The target is the crossover junction endodeoxyribonuclease RuvC from Thermotoga petrophila: MRILGVDPGYGIVGIGIIEVSGNRISHVFHGTIETPKDLPAEKRLKRIYEEFLKVLERFSPDECAMEKLFFVKNVTTAIGVGEARGVLLLALAEKNIPVFEYAPNEVKVSLSGYGRASKKQIQENIKRFLNLSEIPRPDDAADALAIAWCHALQSRARRVTHGEN

The starting design is a 93-residue minibinder: EKDVSEMTKEELFKEIGKANLVFNQAGSSPEINKLRKRVAKRAVEAQNELVKRGELDFDDEDSMIKFEKEIKKFEGIPDEEIIEELEAIKAKQ

Predicted starting complex, target first:
């Protein structure tokens, strides 16, 4: 099963892809979609949509995980993230890829066992758990891998709960 | 519309929950983006009111964890007005 993690941050969309095979979880890809700040909003959204479709076509993920949107103190940022999220969800719907959402605390707990883990601890654990040679960069792509990892663990827990409980 | 200074804590979290519902909709039509802008502005106003009351601090991790838990309490509560508005937008498409 291939899992796509998405971090729909303002101006930068984080992409992380992992493969689950039995009890093994392995890295497939990480990267970002970035749009120039000087493009009109509609052209930025179109570019996000088109680049995201290319990711979906290239990697053919079975499921997508996103972080739940929590509002920031800036209205302009909140609007931009919400609009970007809308085009990402549209592309996923067109490819019939189901979307699962996780709170930031759920993601941290999946990687460290507790919700107050530092950013550095989370990044070191991503590197270790996915057997990477270096901490993934940029931070938005590392965050997307963390979201994908959270979903991999949560989907395993759901199968165990349904099968045994 | 009721001013956020007059809202209860429960009402403030409901405004934030409306925004989450709208932001989980697919699409980029002018109509849905206009709705996103409206609910985003209200949600930020609600968050700023919580900050003013000392009930939220964006710079404090413990406060943000509490905020995350509070928002979860309202995620399953339907908002008929927003649902009707979303349905009207989808029917127009």
């Amino acid at each position: 099963m291939r899992i796509l993690g998405v971090d729909p941050g303002y101006g930068i969309v984080g992409i992380g892809i992992i493969e689950v095979s039995g009890n093994r979880i392995s890295h497939v890809f990480h990267g970002t979609i970035e749009t120039p700040k000087d493009l009109p909003a509609e052209k930025r959204l179109k570019r996000i949509y088109e680049e995201f479709l290319k990711v979906l076509e290239r990697f053919s993920p079975d499921e997508c995980a996103m972080e739940k949107l929590f509002f920031v103190k800036n209205v302009t940022t909140a609007i931009g993230v919400g609009e970007a999220r809308g085009v990402l969800l549209l592309a996923l719907a067109e490819k019939n890829i189901p979307v699962f959402e996780y709170a930031p605390n759920e993601v941290k707990v999946s990687l460290s066992g507790y919700g107050r883990a530092s950013k550095k601890q989370i990044q070191e654990n991503i590197k270790r758990f996915l057997n990477l040679s270096e901490i993934p960069r940029p931070d938005d792509a590392a965050d997307a891998l963390a979201i994908a990892w959270c979903h991999a663990l949560q989907s395993r827990a759901r199968r165990v709960t349904h099968g045994e409980n | 519309e009721k001013d956020v200074s007059e809202m209860t804590k429960e009402e403030l979290f409901k405004e934030i929950g409306k925004a989450n519902l709208v932001f989980n909709q697919a699409g980029s039509s002018p109509e849905i983006n206009k709705l996103r802008k409206r609910v985003a502005k209200r949600a930020v106003e609600a968050q700023n009111e919580l900050v003013k009351r000392g009930e939220l601090d964006f710079d404090d991790e413990d406060s943000m964890i509490k905020f995350e838990k509070e928002i979860k309490k309202f995620e399953g509560i339907p908002d008929e007005e927003i649902i009707e508005e979303l349905e009207a937008i989808k029917a127009k498409q």

The site on RuvC includes a loop bearing the aromatic residues Phe70 and Phe71, a helical surface running through Gly86, Leu89 and Leu90, and a charged stretch from Glu101 to Arg116. The binder meets it with three helices and the loops between them. All structures and binding effects described here are computed, and none has been measured. Each variant is made from the baseline, the best design so far, and compared with it.

## Variant 1: F58I/D62Q/E68Q

By the model's reckoning, the F58I/D62Q/E68Q variant is a weaker binder than the starting design. Binder residue 62 loses its salt bridge to target Arg116, residue 68 loses its hydrogen bond to the backbone of target Asn105, and residue 58 moves from target Lys73 to Phe70. The polar losses may matter, but the replacements cannot be judged separately.

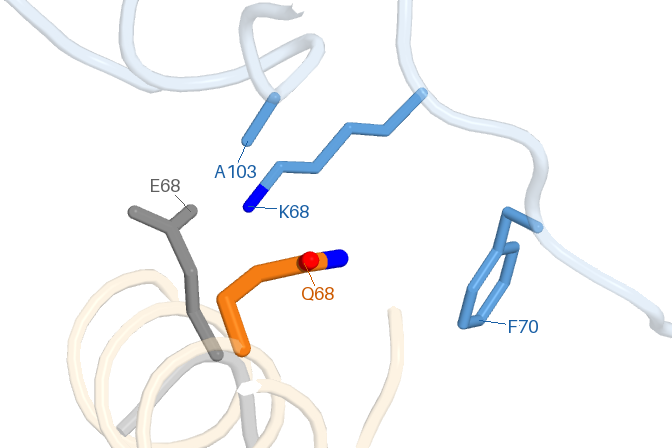
E68Q with target Lys68, Phe70 and Ala103, the old binder laid onto the new pose (old side chain gray, new orange, target blue). Throughout, dashed lines are the polar contacts of just the one model drawn; a bond that most other predictions lack is treated as absent in the text.

## Variant 2: G27E/F58A/D62S

In the prediction, G27E/F58A/D62S renders the binder less sticky toward the target. The backbone hydrogen bond between binder Gly27 and target Gly86 disappears, as do the other two positions' contacts with target Lys73 and Arg116, and the pose shifts. Glycine, lacking a side chain, may allow a close approach that glutamate cannot.

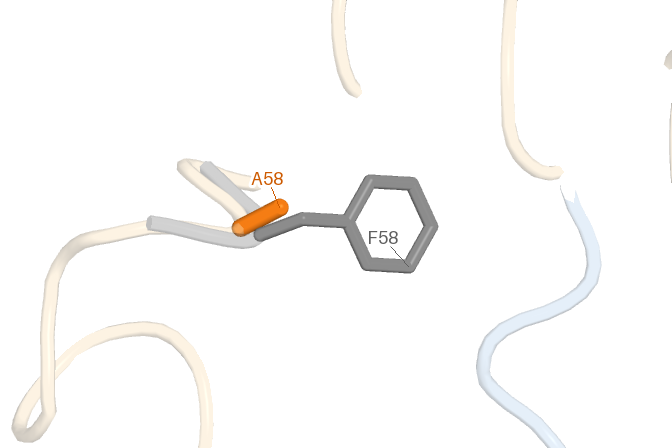
F58A, with the old binder laid onto the new pose and no target residue near enough to draw.

## Variant 3: G17A/K72Q

Next is G17A/K72Q. Predicted verdict: probably a loss. Binder residue 72 trades a salt bridge with target Glu106 for contact with target Phe70, perhaps a poor exchange for a polar glutamine. Binder residue 17 has no lasting target contact in either form.

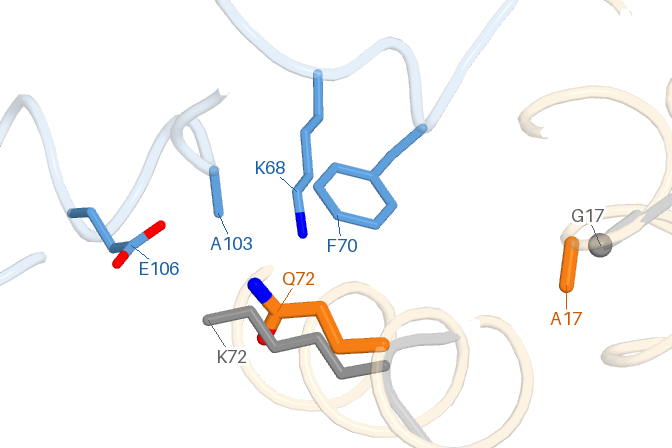
K72Q/G17A with target Lys68, Phe70, Ala103 and Glu106.

## Variant 4: A26P/N33M

The model rates A26P/N33M a weaker binder than the baseline, which remains the starting design. Binder Pro26 rests against target Leu89 and Leu90 as alanine does, while binder Met33 keeps target Glu83 and adds Leu45. Contacts around the target's aromatic loop reshuffle, but nothing clearly explains the loss.

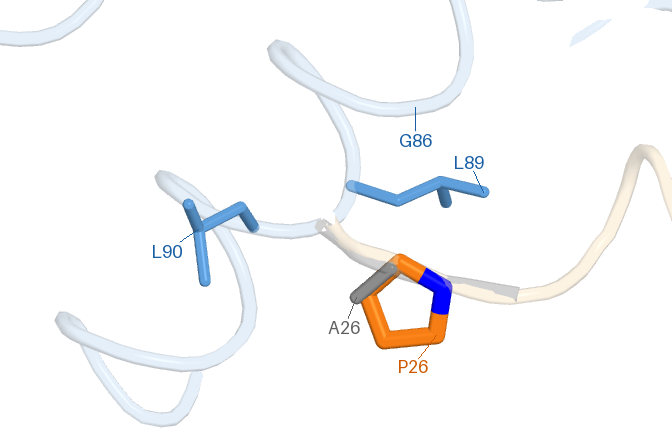
A26P with target Gly86, Leu89 and Leu90.

## Variant 5: N20Q/N24S/A26P

As modelled, N20Q/N24S/A26P makes the binder stickier toward the target. Binder Asn20 only grazes the aromatic loop, whereas Gln20, one carbon longer, hydrogen-bonds to the backbone of target Leu69. Binder Ser24 keeps the bond to target Glu101 but gives up Arg85, and binder Pro26 stays on the two target leucines. The new bond or proline's rigidity could help, though neither is isolated. All three replacements enter the baseline.

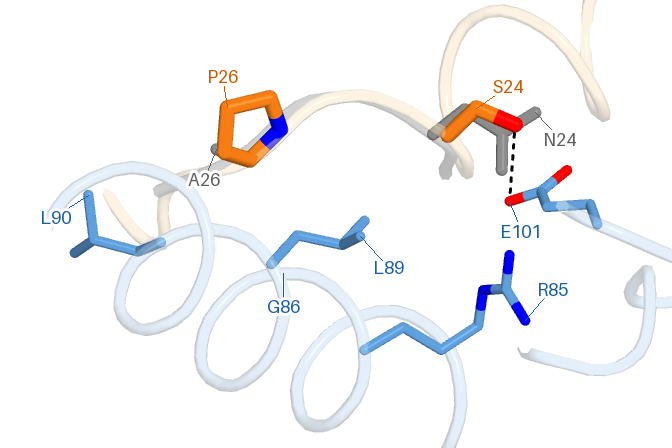
A26P/N24S with target Arg85, Gly86, Leu89, Leu90 and Glu101.

## Variant 6: Q20L/P26I/Q47M

Next is Q20L/P26I/Q47M. Predicted verdict: a large loss. All three positions keep their target neighbours, but binder Leu20 and Met47 cannot reproduce the glutamines' hydrogen bonds to the target backbone at Leu69 and Phe71. Binder Phe23 also leaves those two residues. Hydrophobic contact alone seems insufficient to hold this loop.

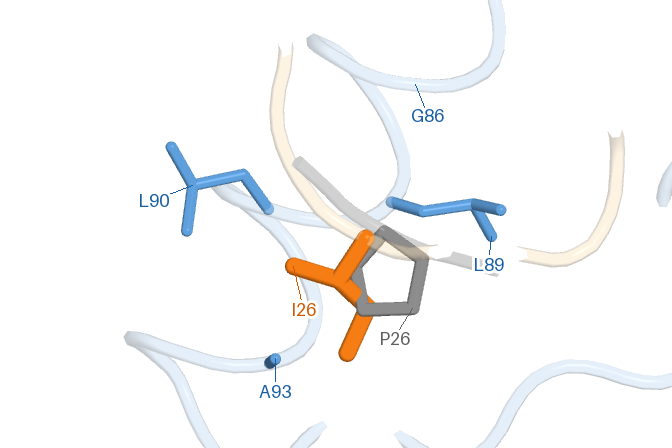
P26I with target Gly86, Leu89, Leu90 and Ala93.

## Variant 7: F67L

By the model's reckoning, F67L is a stronger binder than the baseline, and it is carried forward. Binder Phe67 lies against target Phe70, while Leu67 meets target Phe71 instead. Binder Gln47 regains a backbone bond to target Val72, although binder Gln20 loses its own to target Leu69. The smaller side chain plausibly lets the loop settle more comfortably against the binder.

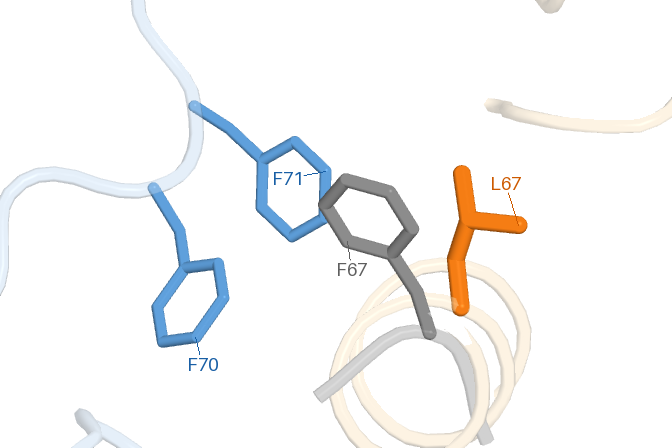
F67L with target Phe70 and Phe71.

## Variant 8: G17N/K72M

In the prediction, G17N/K72M renders the binder stickier, and both replacements join the baseline. Binder Met72 gives up the salt bridge to target Glu106 and covers target Phe70 and Ala103, while binder Gln20 recovers its backbone bond. Flexible, nonpolar methionine suits such a patch. Binder Asn17 makes no stable target contact, but it could contribute indirectly.

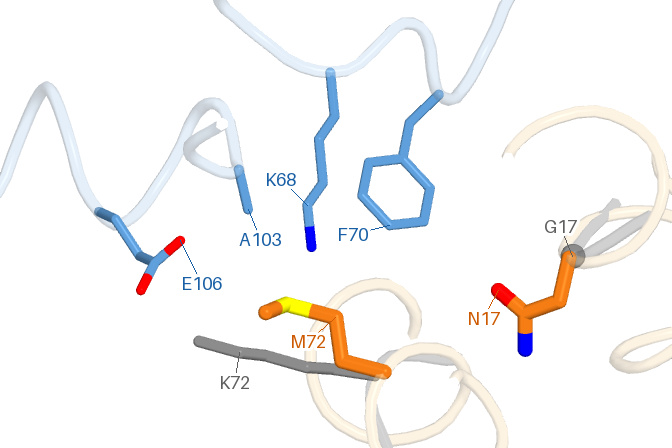
K72M/G17N with target Lys68, Phe70, Ala103 and Glu106.

## Variant 9: E1M/Q20N/S28A

Next is E1M/Q20N/S28A. Computed verdict: a loss. Binder Asn20 retains the bond to the backbone of target Leu69 and adds contact with Phe70. Binder residue 1 remains off the interface, and residue 28 remains at its margin. These contacts leave the result unexplained.

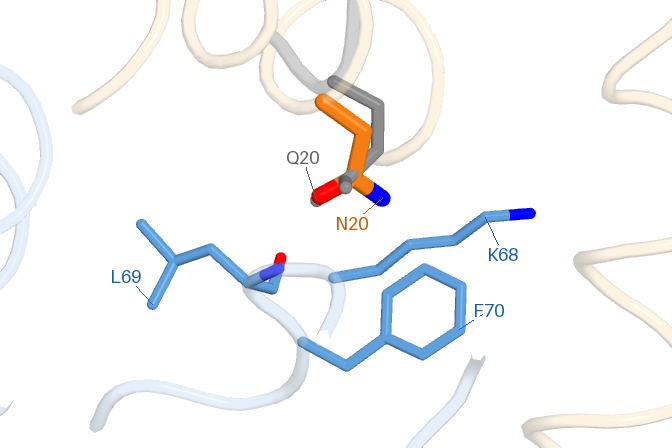
Q20N with target Lys68, Leu69 and Phe70.

## Variant 10: Q47L

The model rates Q47L a far weaker binder than the baseline. Binder Leu47 still touches target Phe71, but has no amide to bond with the backbone of target Val72. Binder Leu56 and Ile71 also lose target Phe71, and binder Met72 loses target Phe70. This single replacement suggests that glutamine holds the loop where other side chains can reach it, which also fits the large predicted loss in the variant containing Q47M.

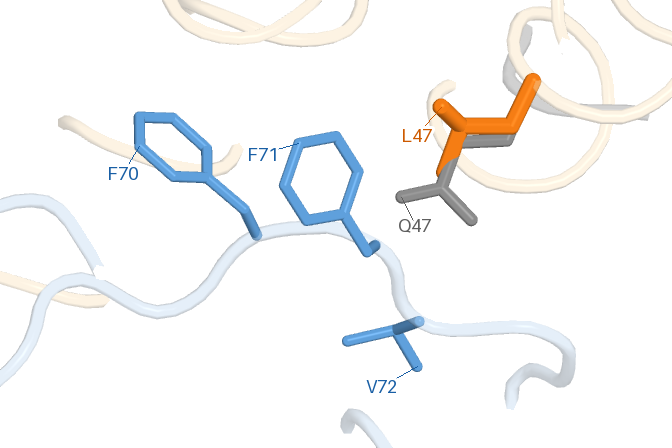
Q47L with target Phe70, Phe71 and Val72.

## Variant 11: Q20A

As modelled, Q20A leaves the binder about as sticky as before, and the baseline keeps Gln20. Alanine forfeits the backbone bond to target Leu69, but both it and binder Ile16 gain contact with target Phe70. Either that bond is worth little or the new packing compensates.

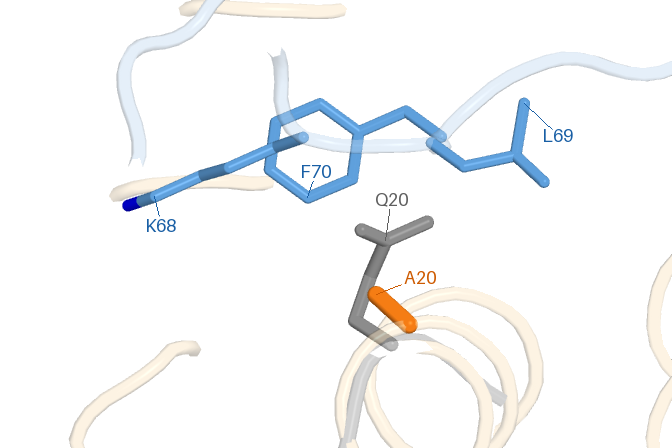
Q20A with target Lys68, Leu69 and Phe70.

## Variant 12: S28M/K41S/M72K

Next is S28M/K41S/M72K. Predicted verdict: a loss. Binder Met28 gains packing against target Val87 and Leu90, while binder residue 41 still only brushes target Val75. Binder Lys72 restores the salt bridge to target Glu106 and keeps Phe70, but loses Ala103. Alongside variant 8, this hints that position 72 prefers a nonpolar side chain, though neither variant changes it alone.

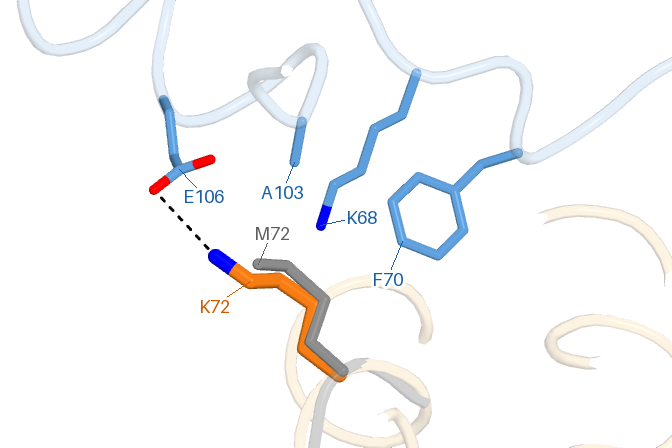
M72K with target Lys68, Phe70, Ala103 and Glu106.

## Variant 13: K34A/E61L/M64Q

By the model's reckoning, K34A/E61L/M64Q is about as good a binder as the baseline, and it is not adopted. Binder residue 61 exchanges a salt bridge with target Lys108 for packing against target Arg116. Binder residue 64 stays on target Phe71, and binder residue 34 stays clear of the interface. The bridge appears replaceable.

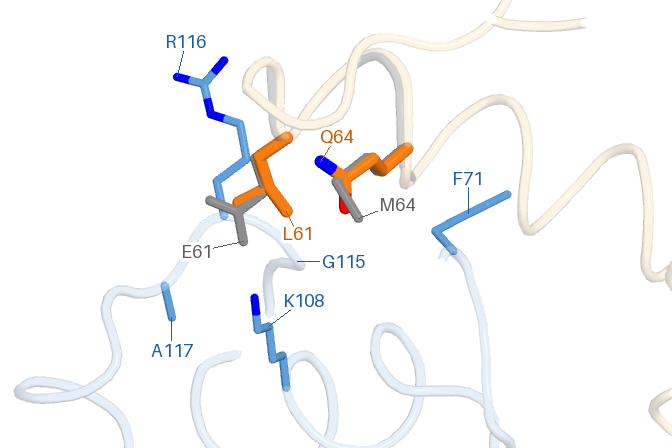
E61L/M64Q with target Phe71, Lys108, Gly115, Arg116 and Ala117.

## Variant 14: S24R/D62S

In the prediction, S24R/D62S makes the binder neither appreciably more nor less sticky, so the baseline stands. Binder Arg24 turns a hydrogen bond with target Glu101 into a salt bridge, but brings its positive charge near target Lys68. Binder Ser62 loses target Arg116. These effects may cancel, or each may be small.

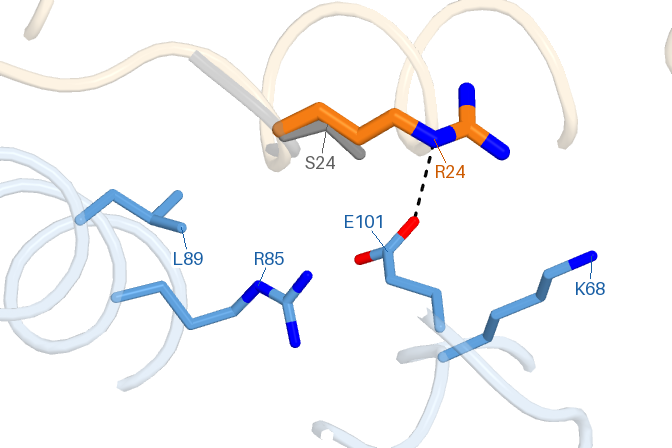
S24R with target Lys68, Arg85, Leu89 and Glu101.

## The final design

The best design is variant 8, which carries G17N/N20Q/N24S/A26P/F67L/K72M and is predicted to bind far better than the start, with a confidently modelled interface: EKDVSEMTKEELFKEINKAQLVFSQPGSSPEINKLRKRVAKRAVEAQNELVKRGELDFDDEDSMIKLEKEIMKFEGIPDEEIIEELEAIKAKQ

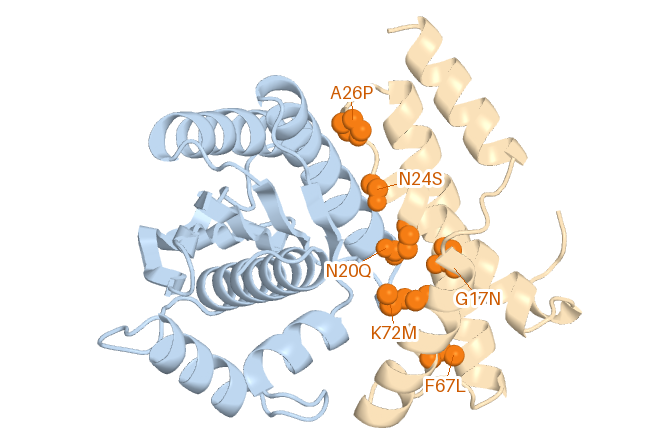
The final complex, with the target pale blue, the binder pale orange and side chains that differ from the start as orange spheres.

The predictions favor a binder that surrounds target Phe70 and Phe71 with hydrophobic side chains while hydrogen-bonding to the loop's backbone. The clearest evidence is for glutamine at binder position 47 and leucine over phenylalanine at 67. Binder Leu56, Phe58, Met64, Ile71 and Met72 complete the enclosure, with the case for Met72 resting on combined replacements.

Along the target helix, the favored design places binder Phe23 against target Gly82, binder Pro26 against target Leu89 and Leu90, and binder Gly27 backbone to backbone with target Gly86. Elsewhere, binder Glu68 bonds to the backbone of target Asn105. Binder Gly27 and Glu68 look worth keeping, although neither is tested alone, while positions 20, 24, 61, 62 and 64 tolerate at least some change.

Above all, the predictions argue against a nonpolar residue at binder position 47. They also discourage treating every polar contact as equally valuable: some salt bridges can be traded away at little predicted cost, whereas both variants that remove this one glutamine fare far worse.